Engineer: The target is bacterial arsenate reductase: MSLTVYGIPSCGTVKKARSWLEGARRPHTFADFRQTPPSAGQVKAWVAKFGARALRNTSGGSYRALGPEKETWSEAEWTAAFADDPMLIKRPVIERDGVPVIVGWNLEDAEIKARLG

The starting minibinder is: MDEDFERAFRRVVREVLEAARRAGARLAGFRRRIRSRSGDLDVIFIFDFDTGEVAFVLRGKGREDRENLERLREIAEELRRER

Here is the predicted structure of the unmutated complex.
């Protein structure tokens, strides 16, 4: 079993997620969005799993720089935007054996354990 | 919408569709820059070979062209269906 955590290392939610994994003795690989951005195929898989709304990082500068037309974007259009600018993606995104299982870090421990296996 | 921008947008969409076809990728993303009267715009495309879906978003300073997004969507769909 392998876990990969995608995000920005300085992000508070990413730090919380990684600390939780370390405390639970669950090894993981970290993928920095800025250095190893997700492929278009990965982003499409994430949108298919979670929906574009769950993936939107609404608190970041990249999101605020988008025009009001973003409110009319389809999931395919959001996929294009996310693939072009990973800073728009909520973090962390966690994959288990290459399959997306968690976005963000706002679940109860039991649910986290269920998704991580 | 500025006629020069619409002409450039149509040209870019045709280029992207041809590039996607030539690439043969299952999912392809493209970024192209178009001049607008209020600033340059990046048009960011994604093309899905499995579904035939093409989607794009606009980013950049060109406010005027973002206000015409629905028309641009119609143009892109029209061109996608041409051969």
């Amino acid at each position: 079993m392998s876990l990969t955590v995608y995000g920005i290392p300085s992000c508070g939610t990413v730090k919380k997620a990684r600390s939780w994994l370390e405390g639970a003795r669950r090894p993981h690989t970290f993928a920095d969005f800025r250095q190893t951005p997700p492929s278009a195929g990965q982003v499409k898989a994430w949108v298919a799993k979670f929906g574009a709304r769950a993936l939107r990082n609404t608190s970041g500068g990249s999101y605020r720089a988008l025009g009001p037309e973003k409110e009319t974007w389809s999931e395919a259009e959001w996929t294009a935007a996310f693939a072009d600018d990973p800073m728009l993606i909520k973090r962390p995104v966690i994959e288990r054996d290459g399959v997306p299982v968690i976005v963000g870090w706002n679940l109860e421990d039991a649910e986290i354990k269920a998704r991580l296996g | 919408m500025d006629e020069d921008f619409e002409r450039a947008f149509r040209r870019v969409v045709r280029e992207v569709l041809e590039a996607a076809r030539r690439a043969g990728a299952r999912l392809a993303g493209f970024r192209r820059r178009i001049r607008s009267r209020s600033g340059d715009l990046d048009v960011i495309f994604i093309f899905d070979f499995d579904t035939g879906e093409v989607a794009f978003v606009l980013r950049g300073k060109g406010r005027e062209d973002r206000e015409n997004l629905e028309r641009l969507r119609e143009i892109a769909e029209e061109l996608r269906r041409e051969r």

Analyst: All the complexes we discuss are modeled, so the binding outcomes are predictions rather than measurements.

Engineer: The first round changes binder aspartate 50 to glutamate, in a loop with no steady target contact. What happens?

Analyst: Predicted binding is improved, and Glu50 enters the baseline. It makes no steady contact either, so the contacts don't explain the gain.

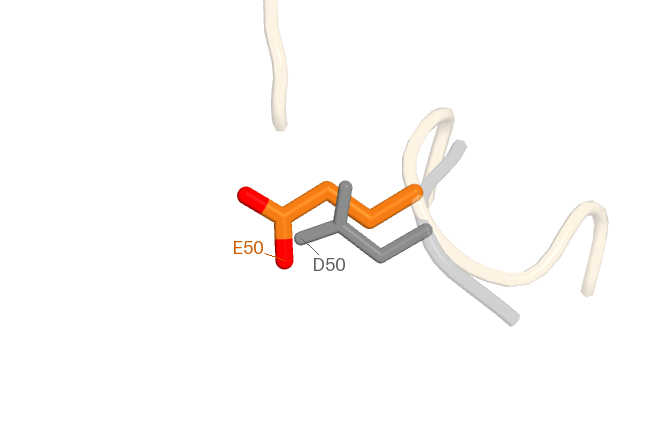
Aspartate 50 to glutamate, with the old side chain gray and the new one orange; target residues, blue elsewhere, are too distant to appear. Throughout, dashed lines are the polar contacts of just the one model drawn; the text goes by what most predictions agree on, which may be fewer bonds.

Engineer: And leucine 27 to glutamate? On the binder's first strand, Leu27 rests against target Ala40 and Lys44.

Analyst: Predicted binding is sharply reduced, and no reliable complex emerges. Glutamate could in principle pair with the lysine, but this spot probably needs leucine's nonpolar bulk.

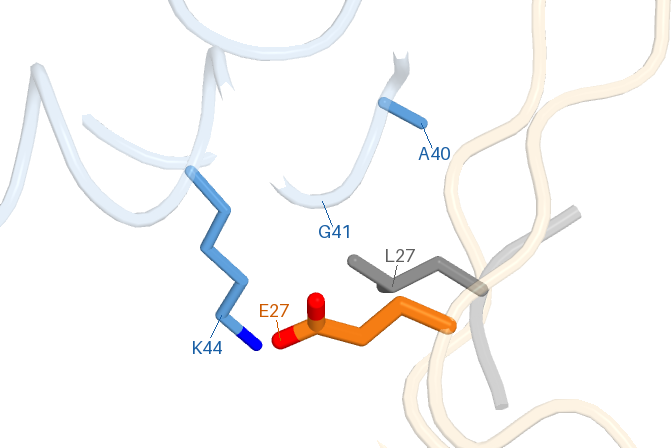
Leucine 27 to glutamate, beside target Ala40, Gly41 and Lys44.

Engineer: On the second strand, binder Ile44 touches target Ala80 and Asp84. What about isoleucine 44 to arginine?

Analyst: That greatly reduces predicted binding, leaving the binder's placement uncertain. Despite the nearby aspartate, a long, charged side chain likely fits poorly against the alanine.

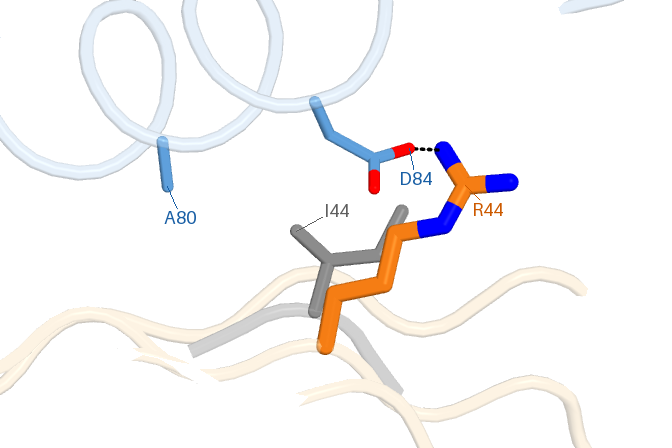
Isoleucine 44 to arginine, near target Ala80 and Asp84.

Engineer: Suppose we change that isoleucine 44 to valine, plus arginine 66 to lysine and leucine 69 to valine. From the binder's second helix, Arg66 and Leu69 both touch target Glu69, the arginine forming a salt bridge.

Analyst: Predicted binding is much reduced, with no dependable arrangement. All three side chains shorten and may fall short of their partners, but their effects can't be separated.

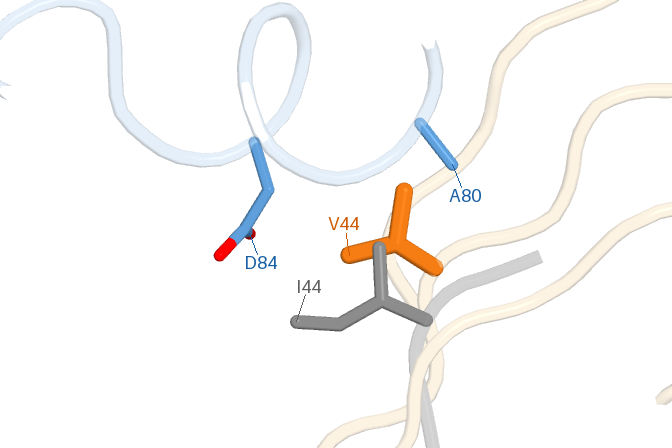
Isoleucine 44 to valine, with target Ala80 and Asp84.

Engineer: Next are binder alanine 19 to glutamate, alanine 55 to serine and alanine 76 to valine. Ala55, on the third strand, meets target Ala76 and Glu77; the other two sit in helices without steady target contact.

Analyst: Together they strongly reduce predicted binding, and the complex is unresolved. Serine may be too polar for that snug site, or the helix substitutions may disturb the binder's fold.

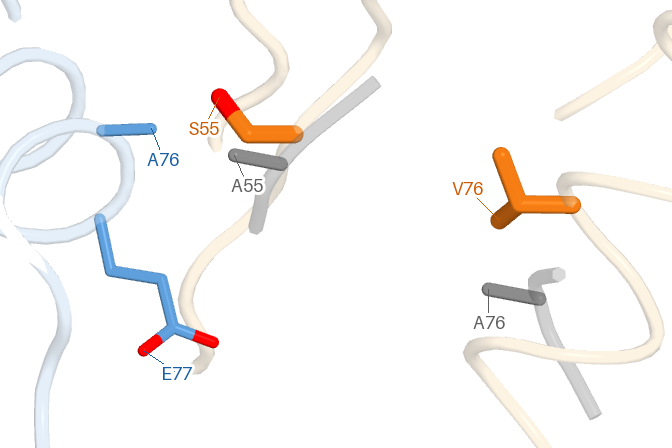
Binder alanine 55 to serine and alanine 76 to valine, with target Ala76 and Glu77.

Engineer: How about phenylalanine 45 to arginine, aspartate 48 to glycine and arginine 66 to lysine? On the binder's second strand, Phe45 grazes target Ala80 and Asp48 pairs with target Lys44, while Arg66 has its bridge to target Glu69.

Analyst: Predicted binding is heavily reduced, and the binder has no clear position. Losing Asp48's salt bridge or destabilizing the strand could be responsible, though no substitution is isolated.

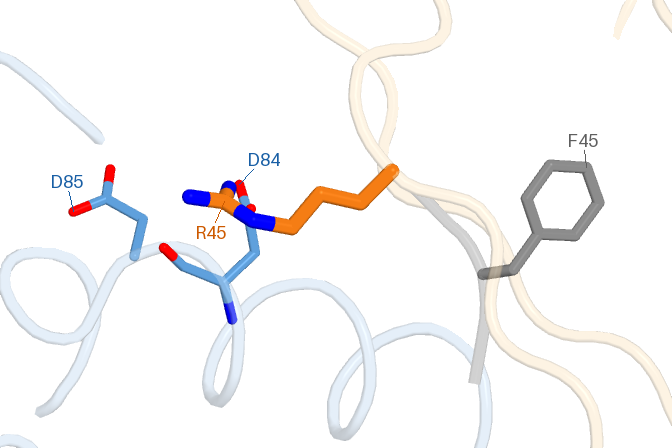
Phenylalanine 45 to arginine, overlaid on the baseline's pose near target Asp84 and Asp85.

Engineer: What if we change only arginine 66 to tyrosine, at that bridge to target Glu69?

Analyst: There is a large reduction in predicted binding. Tyr66 still touches target Glu69, but the salt bridge disappears, as do binder Arg73's hydrogen bonds to target Thr72. Contact alone apparently cannot replace the charge pairing.

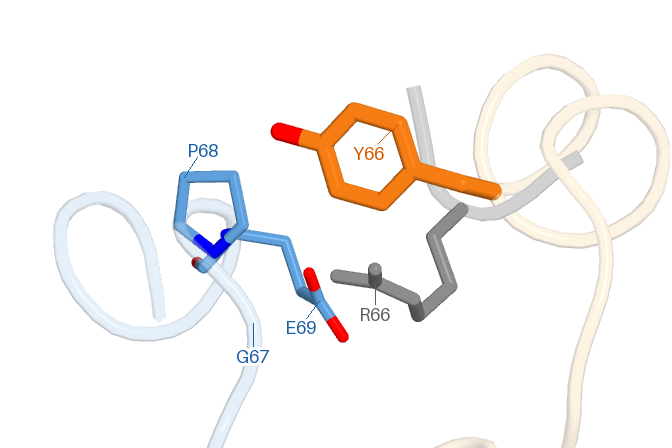
Arginine 66 to tyrosine, beside target Gly67, Pro68 and Glu69.

Engineer: This round pairs alanine 55 to asparagine with leucine 69 to arginine. The alanine sits against target Ala76 and Glu77, the leucine against target Glu69.

Analyst: Predicted binding is greatly reduced. Binder Asn55 keeps only target Ala76, while Arg69 hydrogen-bonds to target Thr72 and forms a salt bridge with Glu77. Binder Arg59 gains a bridge to target Asp84, but Arg73 loses its hydrogen bonds to target Thr72. The new arginine may displace its neighbor, or asparagine may crowd its site.

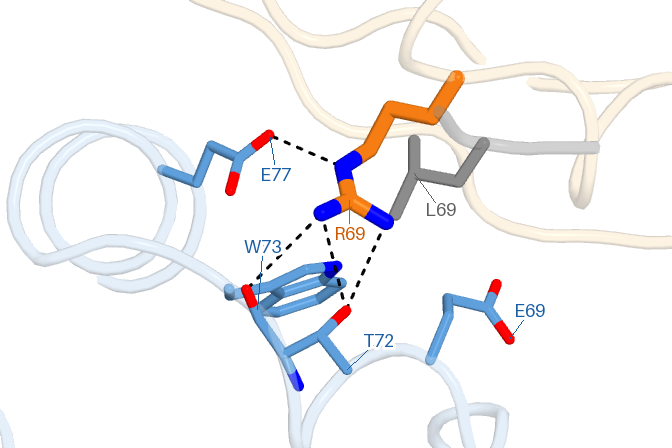
Leucine 69 to arginine, among target Glu69, Thr72, Trp73 and Glu77.

Engineer: And aspartate 48 to glutamate with leucine 69 to histidine? The originals contact target Lys44 and Glu69, respectively.

Analyst: The pair reduces predicted binding severely and yields no trustworthy complex. Glutamate keeps the charge but may misplace it, and histidine may fit less well than leucine. Either could be the cause.

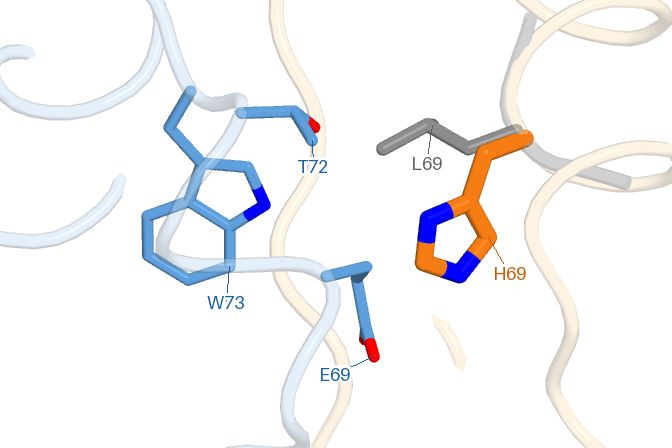
Leucine 69 to histidine, overlaid on the baseline's pose near target Glu69, Thr72 and Trp73.

Engineer: Now take isoleucine 46 to valine and arginine 73 to asparagine. Binder Ile46, on the second strand, lies against target Thr79 and Ala80. Arg73, on the second helix, bonds to target Thr72 and Glu77.

Analyst: Predicted binding is far lower, with no settled placement. Valine offers less nonpolar surface and asparagine cannot form a salt bridge, so both plausibly contribute.

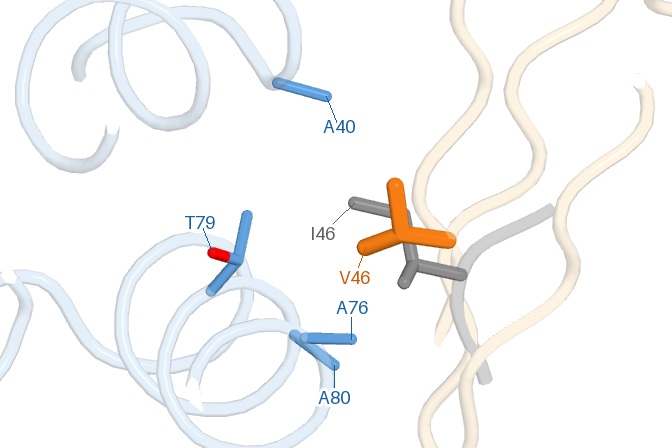
Isoleucine 46 to valine, facing target Ala40, Ala76, Thr79 and Ala80.

Engineer: What about aspartate 4 to glutamate, in the binder's first helix, with glycine 29 to leucine, on its first strand? Neither original steadily contacts the target.

Analyst: These improve predicted binding, and both join the baseline. Leu29 now reaches target Ala83, while Glu4 has no steady partner. The added nonpolar contact is the likelier explanation, though neither substitution appears alone.

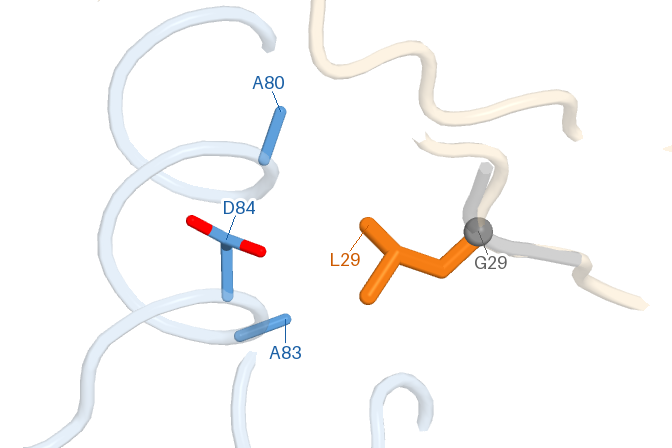
Glycine 29 to leucine, near target Ala80, Ala83 and Asp84.

Engineer: On the third strand, binder Val57 nestles against target Trp73, Glu77 and Ala81. What does valine 57 to alanine do?

Analyst: It reduces predicted binding steeply, and no convincing complex remains. Removing two methyl groups probably leaves a gap beside the tryptophan.

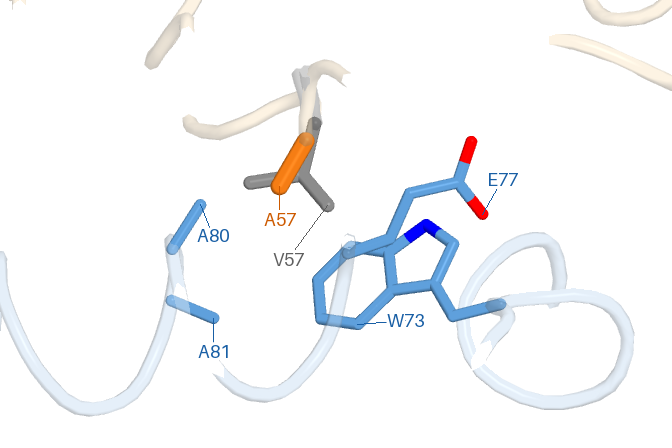
Valine 57 to alanine, with target Trp73, Glu77, Ala80 and Ala81.

Engineer: Then arginine 59 to methionine with arginine 73 to aspartate? Binder Arg59, on the third strand, touches target Leu66 and pairs with Asp85; binder Arg73 engages target Thr72 and Glu77.

Analyst: Predicted binding is drastically reduced, and the contacts can't be read reliably. Neither replacement can keep its salt bridge, and aspartate may repel target Glu77, but their shares are unknown.

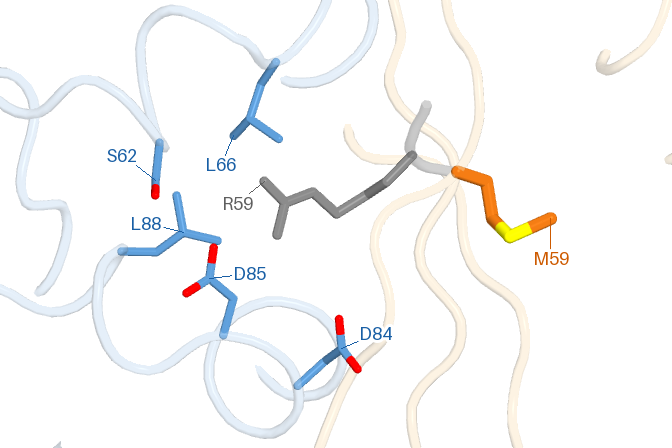
Arginine 59 to methionine, overlaid on the baseline's pose near target Leu66, Asp84 and Asp85.

Engineer: Consider arginine 31 to glycine and alanine 55 to glycine. Binder Arg31 bridges from the first strand to target Asp84, and Ala55 meets target Ala76 and Glu77.

Analyst: The reduction in predicted binding is large, with the docking left uncertain. Besides removing both side chains, the flexible glycines may loosen the sheet.

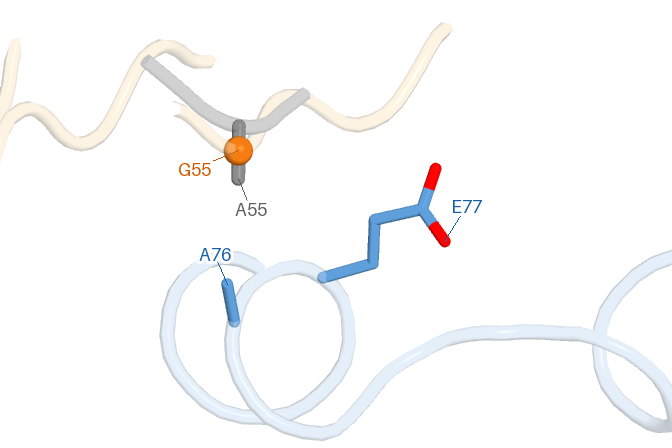
Alanine 55 to glycine, opposite target Ala76 and Glu77.

Engineer: How does isoleucine 46 to threonine fare alone, where the binder touches target Thr79 and Ala80?

Analyst: Predicted binding is strongly reduced. Thr46 keeps target Ala80 but loses Thr79, suggesting that this patch needs a larger, nonpolar side chain.

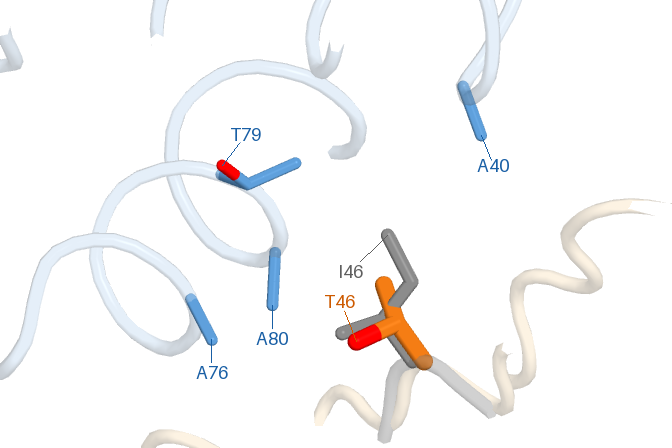
Isoleucine 46 to threonine, beside target Ala40, Ala76, Thr79 and Ala80.

Engineer: And isoleucine 46 to leucine at that same patch, with valine 16 to alanine and arginine 80 to tyrosine? Those two binder helix positions have no steady target contact.

Analyst: Predicted binding is improved, and all three are carried forward. Leu46 retains target Thr79 and Ala80, while binder Ala16 and Tyr80 make no steady contact. Binder Glu53 gains a salt bridge to target Lys44 and touches target Ala76, though binder Arg73 loses its hydrogen bond to the backbone of target Thr72. Leucine preserves the bulk that valine and threonine lack and may seat the sheet better, but the credit belongs to the combination.

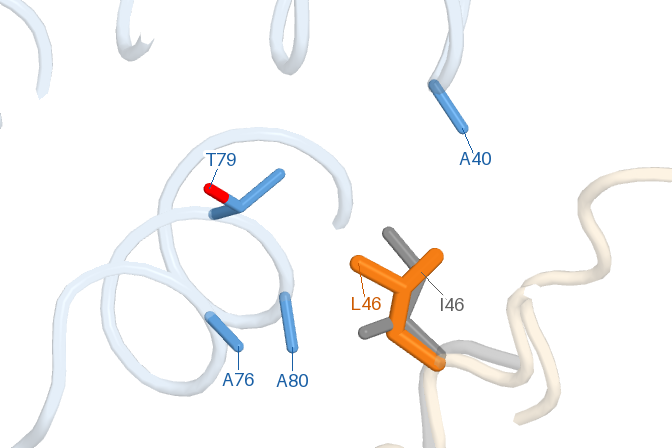
Isoleucine 46 to leucine, with target Ala40, Ala76, Thr79 and Ala80.

Engineer: Which design is best overall?

Analyst: This baseline, carrying Glu4, Ala16, Leu29, Leu46, Glu50 and Tyr80. Its predicted binding is greatly improved over the start, and its interface is modeled with confidence.

Its sequence is: MDEEFERAFRRVVREALEAARRAGARLALFRRRIRSRSGDLDVIFLFDFETGEVAFVLRGKGREDRENLERLREIAEELYRER

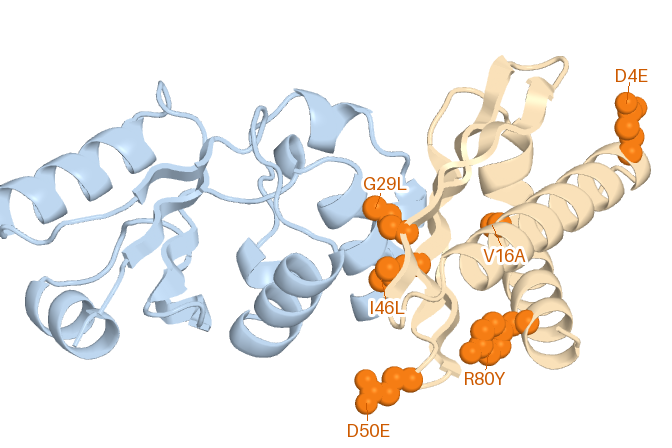
The whole final complex, with the target pale blue, the binder pale orange and side chains that differ from the start as orange spheres.

Engineer: So what does this target want from a binder?

Analyst: The predictions favor a nonpolar sheet face against the target's alanine-rich helical surface. Binder Leu27, Ile44, Leu46 and Val57 carry that contact, with Leu29 extending it and little Ala55 probably suiting a tight spot.

Around that face, they favor complementary charges. Binder Arg31, Arg59, Arg66 and Arg73 pair with target Asp84, Asp85, Glu69 and Glu77, respectively, while binder Asp48 and Glu53 meet target Lys44.

Single substitutions argue against charge at binder positions 27 and 44, a small polar residue at 46, shrinking 57, and giving up the salt bridge at 66. Combined substitutions suggest, less directly, keeping Ala55, Leu69 and the other charge pairs, and avoiding new glycines in the strands.